# Minibinder substitutions against a rubrerythrin diiron-binding domain

The target was a rubrerythrin diiron-binding domain-containing protein from Eubacteriales.

Target sequence: MNPLEFAIKMELDGEQYYARQMEINENNPLRSVCLLMAEDEKKHAEILKNKLNGLPFELTNTNIRNETKNIFADLKDVNVPGKMLPSQLDFYRTALKLEQESINLYTHLSDKAEDIQVKEVFDFLIQQEKYHYETLEELVALISRSEEWVESAEFGIREEY

Starting binder sequence: DDEDDEEIEEEIEMLMAEMDEIDEEIDELIEEINDSDDDDDDLEDELARLINRYYELYMAVRPLMFELYFGQ

Predicted starting complex, target first:
Amino acid sequence: MNPLEFAIKMELDGEQYYARQMEINENNPLRSVCLLMAEDEKKHAEILKNKLNGLPFELTNTNIRNETKNIFADLKDVNVPGKMLPSQLDFYRTALKLEQESINLYTHLSDKAEDIQVKEVFDFLIQQEKYHYETLEELVALISRSEEWVESAEFGIREEY
Amino acid sequence: DDEDDEEIEEEIEMLMAEMDEIDEEIDELIEEINDSDDDDDDLEDELARLINRYYELYMAVRPLMFELYFGQ
């Protein structure tokens, strides 16, 4: 399998991952994070397809960190306990693992690339996946703090000593 | 080594067969959810569990496929 073809499949699988989560997060304010991630994965697949087919492409950085700032600020201020199911934390933890594995695989493909422009595309994608990882890491931390708060209130125990 | 590649291919096939079964369950469940006039939290919870299981298997498959194509 051509490295570009493998990368295209990996990006399309990532788009599907986030799209499926949107179907079960219909009323969740974090649904828009999934939409932004899926849109990025789709753009990455298009870049890779254009390179594979000898078509023009542009390496435009993700806006994910700027687009999610208000969502994360609201989470800090309100403790969004609404439809935050335990499975949502598992979803974002799995997303972190997928993004980390993608970084590792792209690093290997970049190190082995013989075409300088192919290497440039893989190096770009590594940076985009790092932005995704950082965004998801912040999200998981925010969600985990919210769950700890609910557990403490439920048992009537404070974790402060 | 050709023997190692055969073992990797067999494991991929087993995992992907389980993923295909889960995909069928997901499709059926989505159809059931869409046919319902009401939101059903139990059906949505089951969908989330199936999707999580699917991607647990995918996380096992992807590095095996990478090793098969680019390992050496």

All structures and effects on binding were computed, and none has been tested by experiment.

## 1. Positions 56 and 63

Changing E to R at position 56 and P to V at position 63, both in the binder's second helix, improved predicted binding over the starting design. P63 had only grazed target E101, whereas V63 rested against it, as did binder M59. Neither residue at 56 held a steady contact. Removing a proline may have steadied the helix, though the effects were not separated. This variant became the parent, the best design so far and the basis for further substitutions.

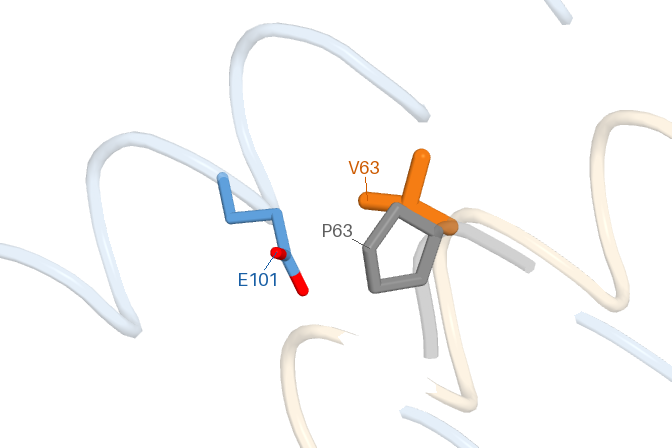
P to V at position 63 beside target E101, with the old side chain gray, the new one orange and target residues blue. Dashes in these pictures mark polar contacts in a single prediction; the discussion ignores those that don't recur across predictions.

## 2. Positions 54 and 66

With Y to V at position 54 and F to L at position 66, the variant underperformed badly in silico. It could not be placed reliably on the target. Y54 had only skimmed target R20, but F66 had lain against target F6, L105, H108 and L109. Losing a broad ring from that largely hydrophobic patch was the likelier cause, and the parent was kept.

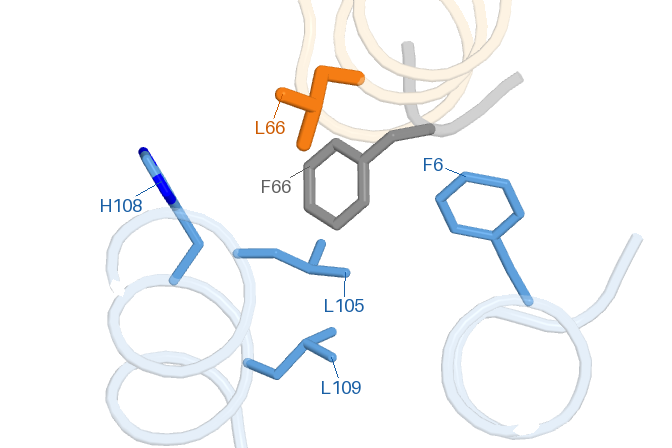
F to L at position 66, with target F6, L105, H108 and L109.

## 3. Positions 58 and 69

Substituting Y to I at position 58 and Y to E at position 69 reduced predicted binding. Y58 had hydrogen-bonded to target D13 and leaned on target L98, while I58, which has no polar group, scarcely reached D13. E69 gained a hydrogen bond to the backbone of target M1 but gave up target F6. Binder R62 also lost its hydrogen bonds to target L98 and S102. Neither substitution was retained.

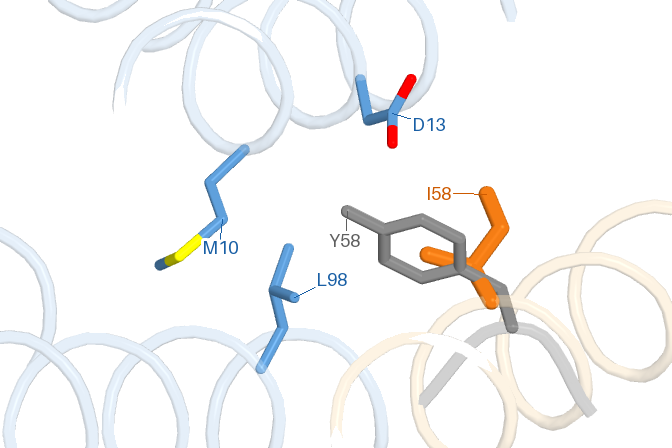
Y to I at position 58, with target M10, D13 and L98.

## 4. Positions 51 and 66

I to A at position 51 and F to I at position 66 sharply reduced predicted binding. No dependable pose emerged. I51 had covered target R20 and I24, so both substitutions removed nonpolar surface from the interface, and either could have been responsible. The parent stood.

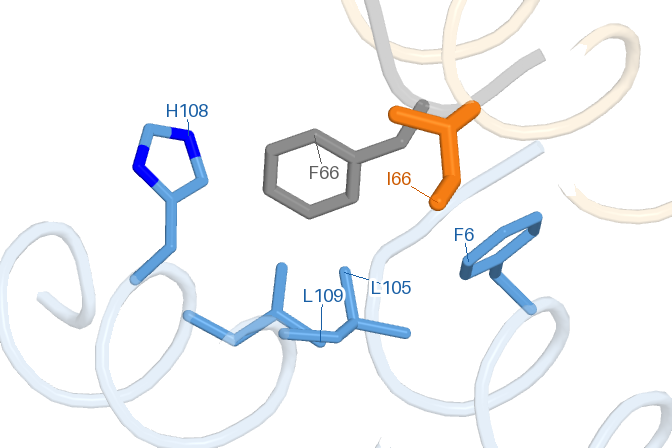
F to I at position 66, with target F6, L105, H108 and L109.

## 5. Positions 66 and 70

The variant carrying F to L at position 66 and F to Y at position 70 underperformed by a wide margin in silico. L66 kept target L105 and H108 but lost F6 and L109. Y70 lay against target L109 and K112, without the contacts F70 had made with target M1, P3 and F6. The binder shifted, gaining first-helix contacts with target K9 and R20 while losing hydrogen bonds to target S87 and D13. Releasing F6 at both positions may have unseated it, and the pair was dropped.

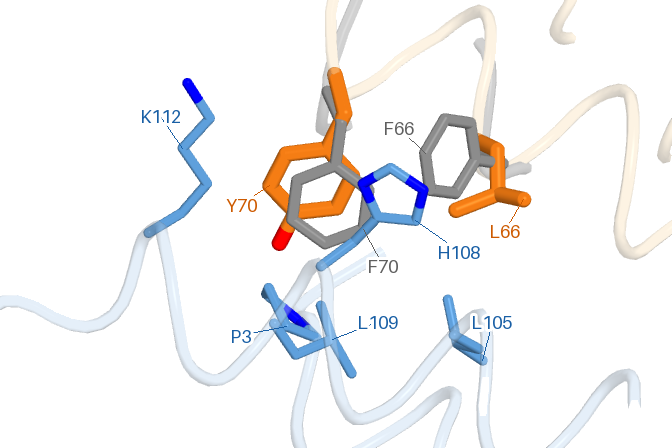
F to Y at position 70 and F to L at position 66, with the parent laid onto the new pose beside target P3, L105, H108, L109 and K112.

## 6. Positions 52 and 58

After N to Y at position 52 and Y to H at position 58, predicted binding was greatly reduced. The binding pose became uncertain. N52 had sat at the edge of contact with target Y17, S87, D90, F91 and T94, where a large ring may not have fitted. The shorter H58 may also have missed target D13. The parent remained in place.

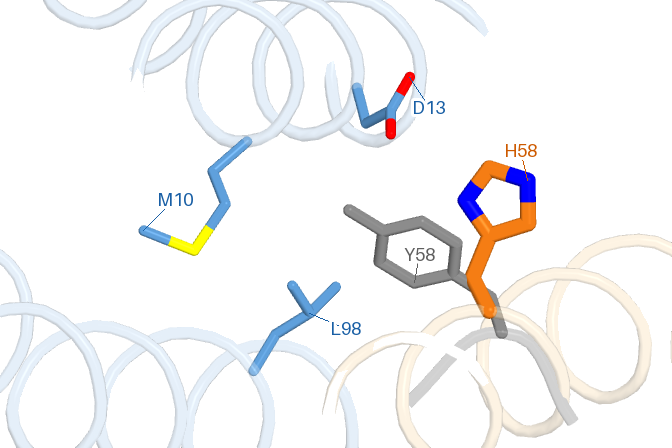
Y to H at position 58, with the variant laid onto the parent's pose beside target M10, D13 and L98.

## 7. Positions 23, 55, 62 and 70

This variant combined D to K at position 23, Y to W at position 55, R to Y at position 62 and F to W at position 70, and it underperformed severely in silico. It had no trustworthy pose. D23, in the first helix, had formed a salt bridge with target R20, and R62 one with target E101, and neither replacement could supply the same charge. Tryptophans might also have crowded target Y17 and the patch around target F6. No single cause could be assigned, and all were discarded.

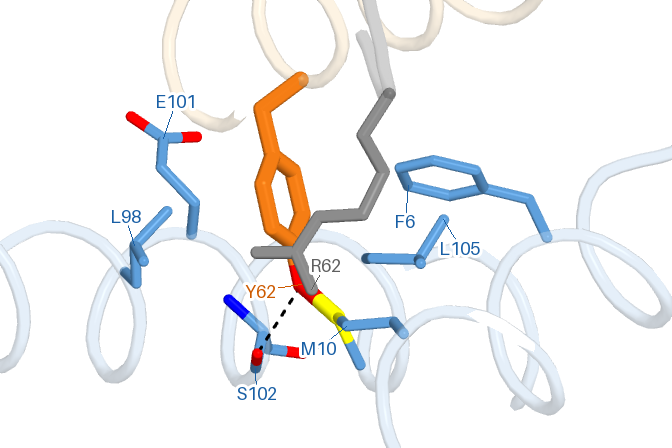
R to Y at position 62, with target F6, M10, L98, E101, S102 and L105.

## 8. Positions 45 and 59

Replacing D with A at position 45 and M with F at position 59 led to a steep reduction in predicted binding. A45 could not reproduce the hydrogen bond from D45 to target S87. F59 kept target L98 but exchanged K97 and E101 for T94, and binder I51 lost target R20. Both the missing polar contact and the rigid ring were plausible causes. The parent was retained.

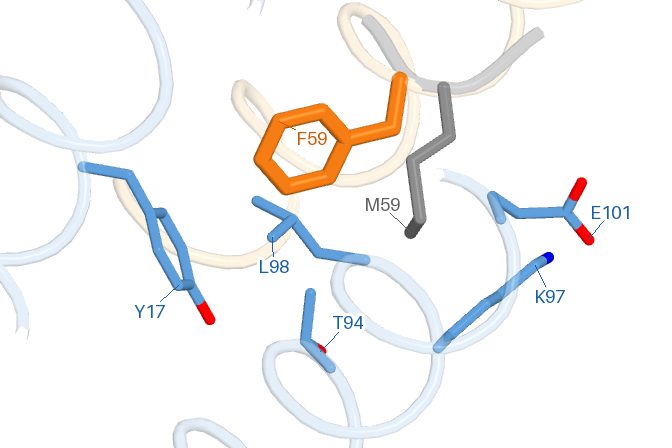
M to F at position 59, with target Y17, T94, K97, L98 and E101.

## 9. Positions 51, 59, 69 and 72

With I to V at position 51, M to R at position 59, Y to D at position 69 and Q to N at position 72, the design underperformed in silico. R59 formed a salt bridge with target E101 but brought a positive charge near target K97, which may have offset the gain. V51 lost target R20, D69 lost target F6, and binder R62 and V63 packed less extensively. The terminal residue 72 only brushed target K112 in either form. The set was not kept.

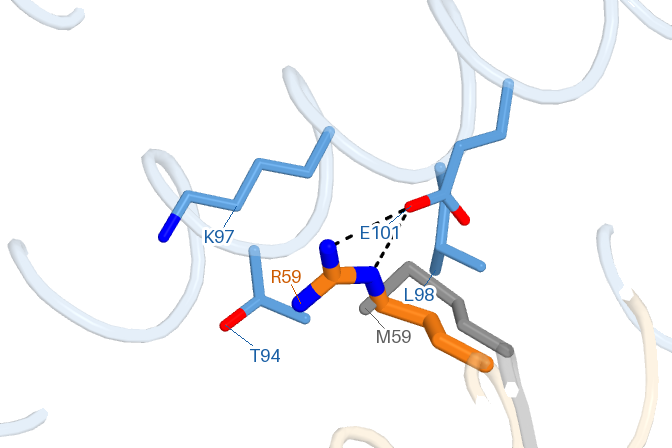
M to R at position 59, with target T94, K97, L98 and E101.

## 10. Positions 16 and 65

M to E at position 16 together with M to E at position 65 reduced predicted binding. Position 16, in the first helix, had no lasting target contact before or after, and position 65 stayed just within reach of target F6. Binder F70 even gained target N2. The contacts did not explain the decline, and the parent stood.

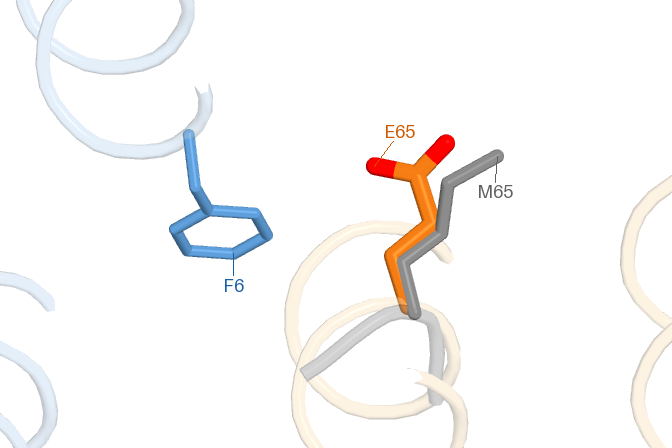
M to E at position 65, beside target F6.

## 11. Positions 66 and 70

Pairing F to L at position 66 with F to I at position 70 drastically reduced predicted binding. The model gave no reliable placement. Both phenylalanines had contacted target F6 and L109, and smaller aliphatic side chains probably could not cover that surface. The rings stayed in the parent.

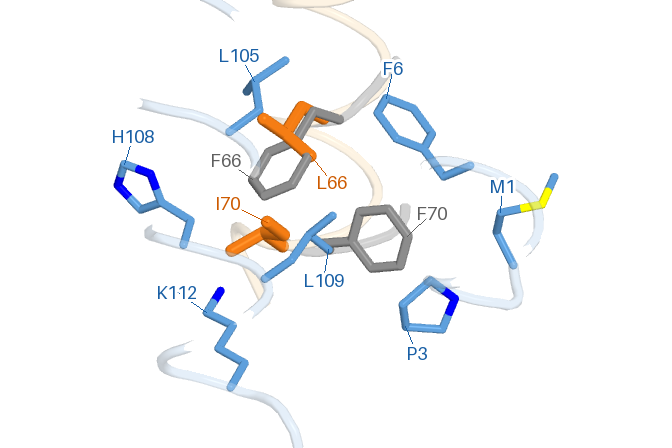
F to I at position 70 and F to L at position 66, with the variant laid onto the parent's pose beside target M1, P3, F6, L105, H108, L109 and K112.

## 12. Positions 23, 65, 69 and 70

A variant with D to E at position 23, M to L at position 65, Y to M at position 69 and F to Y at position 70 underperformed in silico. E23 preserved the salt bridge to target R20, L65 gained target F6, and M69 kept target M1 and F6. Y70, however, again lost target M1, P3 and F6, suggesting that its hydroxyl suited this nonpolar spot poorly. The decline was smaller than in variant 5, which had also lacked F66. Nothing was carried forward.

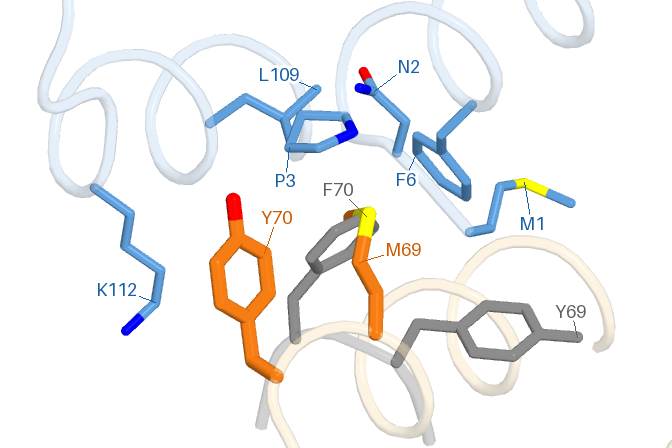
F to Y at position 70 and Y to M at position 69, with target M1, N2, P3, F6, L109 and K112.

## 13. Positions 48 and 58

Changing A to G at position 48 and Y to K at position 58 improved predicted binding. K58 gave up target L98 but formed a salt bridge with target D13 and a hydrogen bond to target Q16. A long, positive side chain plausibly suited this acidic spot better than tyrosine, isoleucine or histidine.

G48, like A48, only grazed target I24 and S87, but nearby binder D41 and D45 gained contacts around target L85 and P86, so glycine may have contributed. Although the salt bridge from binder D23 to target R20 was lost, this variant became the parent.

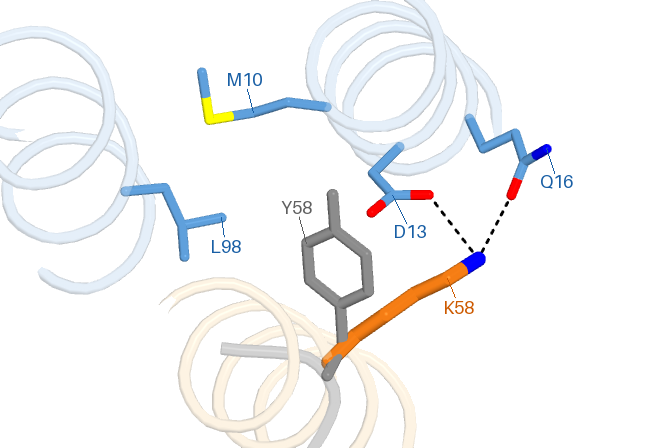
Y to K at position 58, with target M10, D13, Q16 and L98.

## 14. Positions 44, 49, 51 and 65

With E to R at position 44, R to L at position 49, I to V at position 51 and M to E at position 65, the variant outperformed the parent in silico. Two marginal positions gained salt bridges, R44 with target E26 and E65 with target K9. L49 kept target S87 and added D90, while V51 preserved the contacts with target Y17, R20 and I24.

Charge pairing at the edges of the site was a plausible explanation. However, V51 and E65 had each appeared in an underperforming variant, so their value may have depended on context. All four were carried into the new parent.

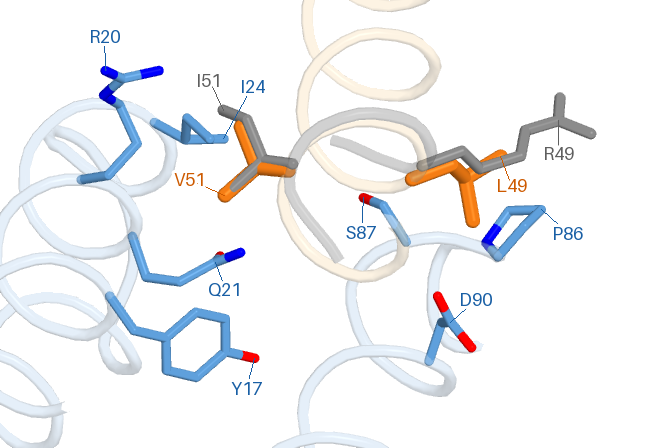
I to V at position 51 and R to L at position 49, with target Y17, R20, Q21, I24, P86, S87 and D90.

## 15. Positions 9 and 69

E to K at position 9 and Y to D at position 69 left predicted binding essentially unchanged. Binder position 9 made no steady target contact with either charge. Y69 had rested on target M1, which D69 hardly reached, suggesting that this contact mattered little. The parent was kept.

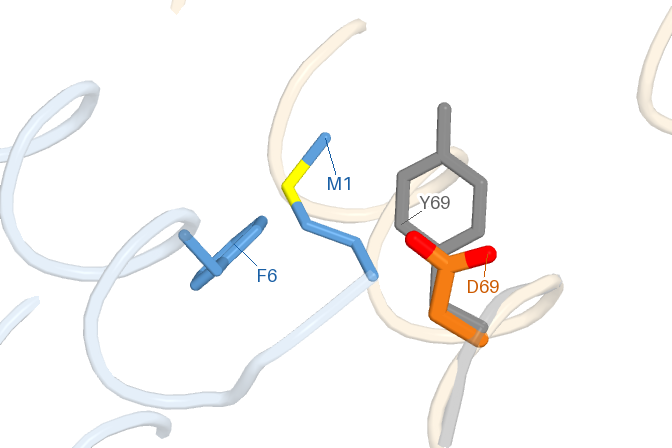
Y to D at position 69, with target M1 and F6.

## 16. Positions 69 and 71

Combining Y to D at position 69 with G to L at position 71 gave a variant that roughly matched the parent in silico. Contact with target M1 again faded, and L71, in the binder's tail, found no lasting partner. Neither was adopted.

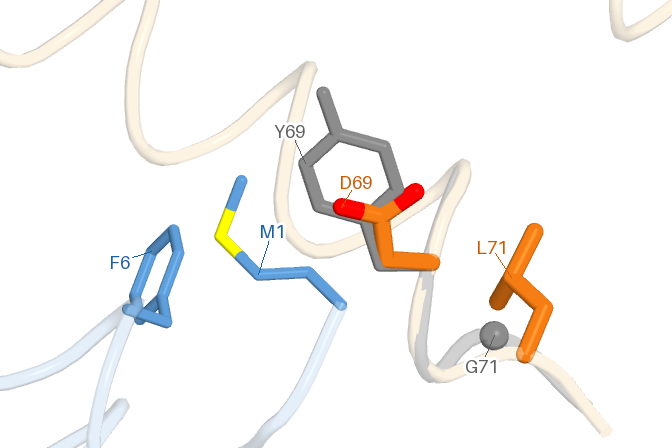
Y to D at position 69 and G to L at position 71, with target M1 and F6.

## 17. Positions 30 and 69

After I to E at position 30 and Y to D at position 69, predicted binding was about the same. Unlike I30, E30 reached the target from the first helix, forming a salt bridge with R20, while D69 again only skimmed target M1. The new charge pair brought no net gain, perhaps because exposed salt bridges compete with water. The parent stayed.

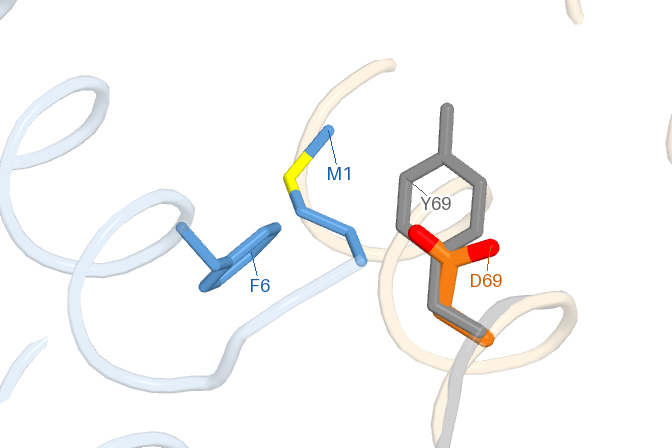
Y to D at position 69, near target M1 and F6.

## 18. Positions 56 and 65

Substituting R to K at position 56 and E to Y at position 65 reduced predicted binding. In this parent, R56 formed a salt bridge with target D90 and a hydrogen bond to target T94, despite the nearby positive charge of target R93. K56 kept the salt bridge but not the hydrogen bond. Y65 lost the salt bridge to target K9, and binder M59 and R62 lost target M10. Either polar loss could have mattered, and the variant was set aside.

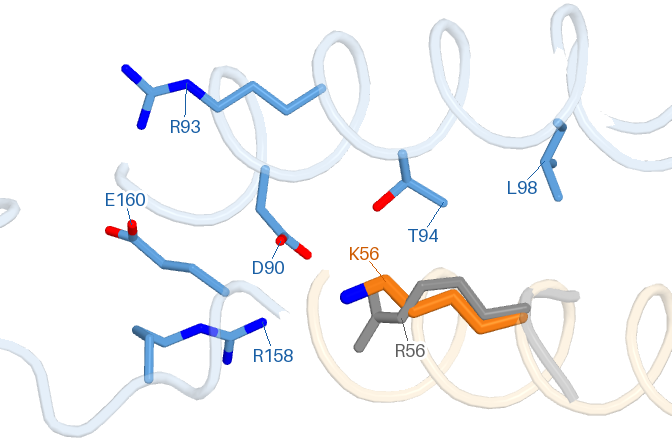
R to K at position 56, with target D90, R93, T94, L98, R158 and E160.

## The resulting design

Variant 14 was best overall, with greatly improved predicted binding over the start and a confidently modeled interface. It carried R44, G48, L49, V51, R56, K58, V63 and E65.

Final binder sequence: DDEDDEEIEEEIEMLMAEMDEIDEEIDELIEEINDSDDDDDDLRDELGLLVNRYYRLKMAVRVLEFELYFGQ

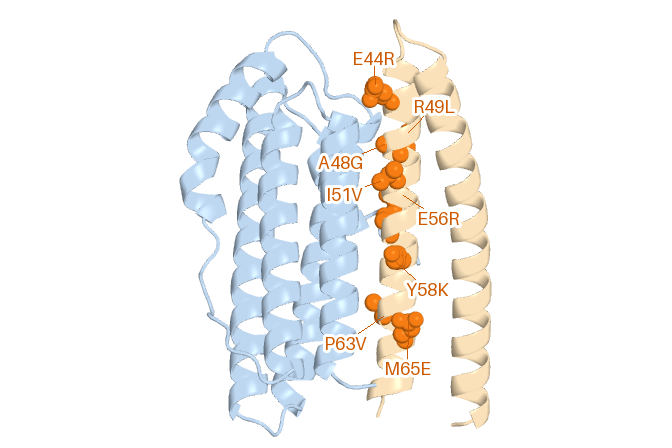
The final complex, with the target pale blue, the binder pale orange and side chains that differ from the start as orange spheres.

## What the predictions favored

The binder's second helix carried most of the interface. The predictions favored phenylalanine at both 66 and 70, against the hydrophobic patch around target F6 and L109. Every variant replacing either ring underperformed, although none changed one position alone. They also favored flexible methionine at 59 over target M10 and L98, and a branched aliphatic side chain at 51 against target Y17, R20 and I24.

Around these contacts, the favored design matched the target's charges, pairing binder R44 with E26, R56 with D90, K58 and R62 with D13, and E65 with K9. Small polar side chains supplied hydrogen bonds, from binder D45 to target S87 and from binder N52 to target Y17, Q21 and D90. Position 69 tolerated aspartate in the last parent.

The predictions argued against smaller side chains at 66, tyrosine at 70, and combinations that put aromatic rings at 52, 59 or 62. They gave no reason to add a salt bridge for its own sake, particularly next to a like charge or at the expense of existing packing.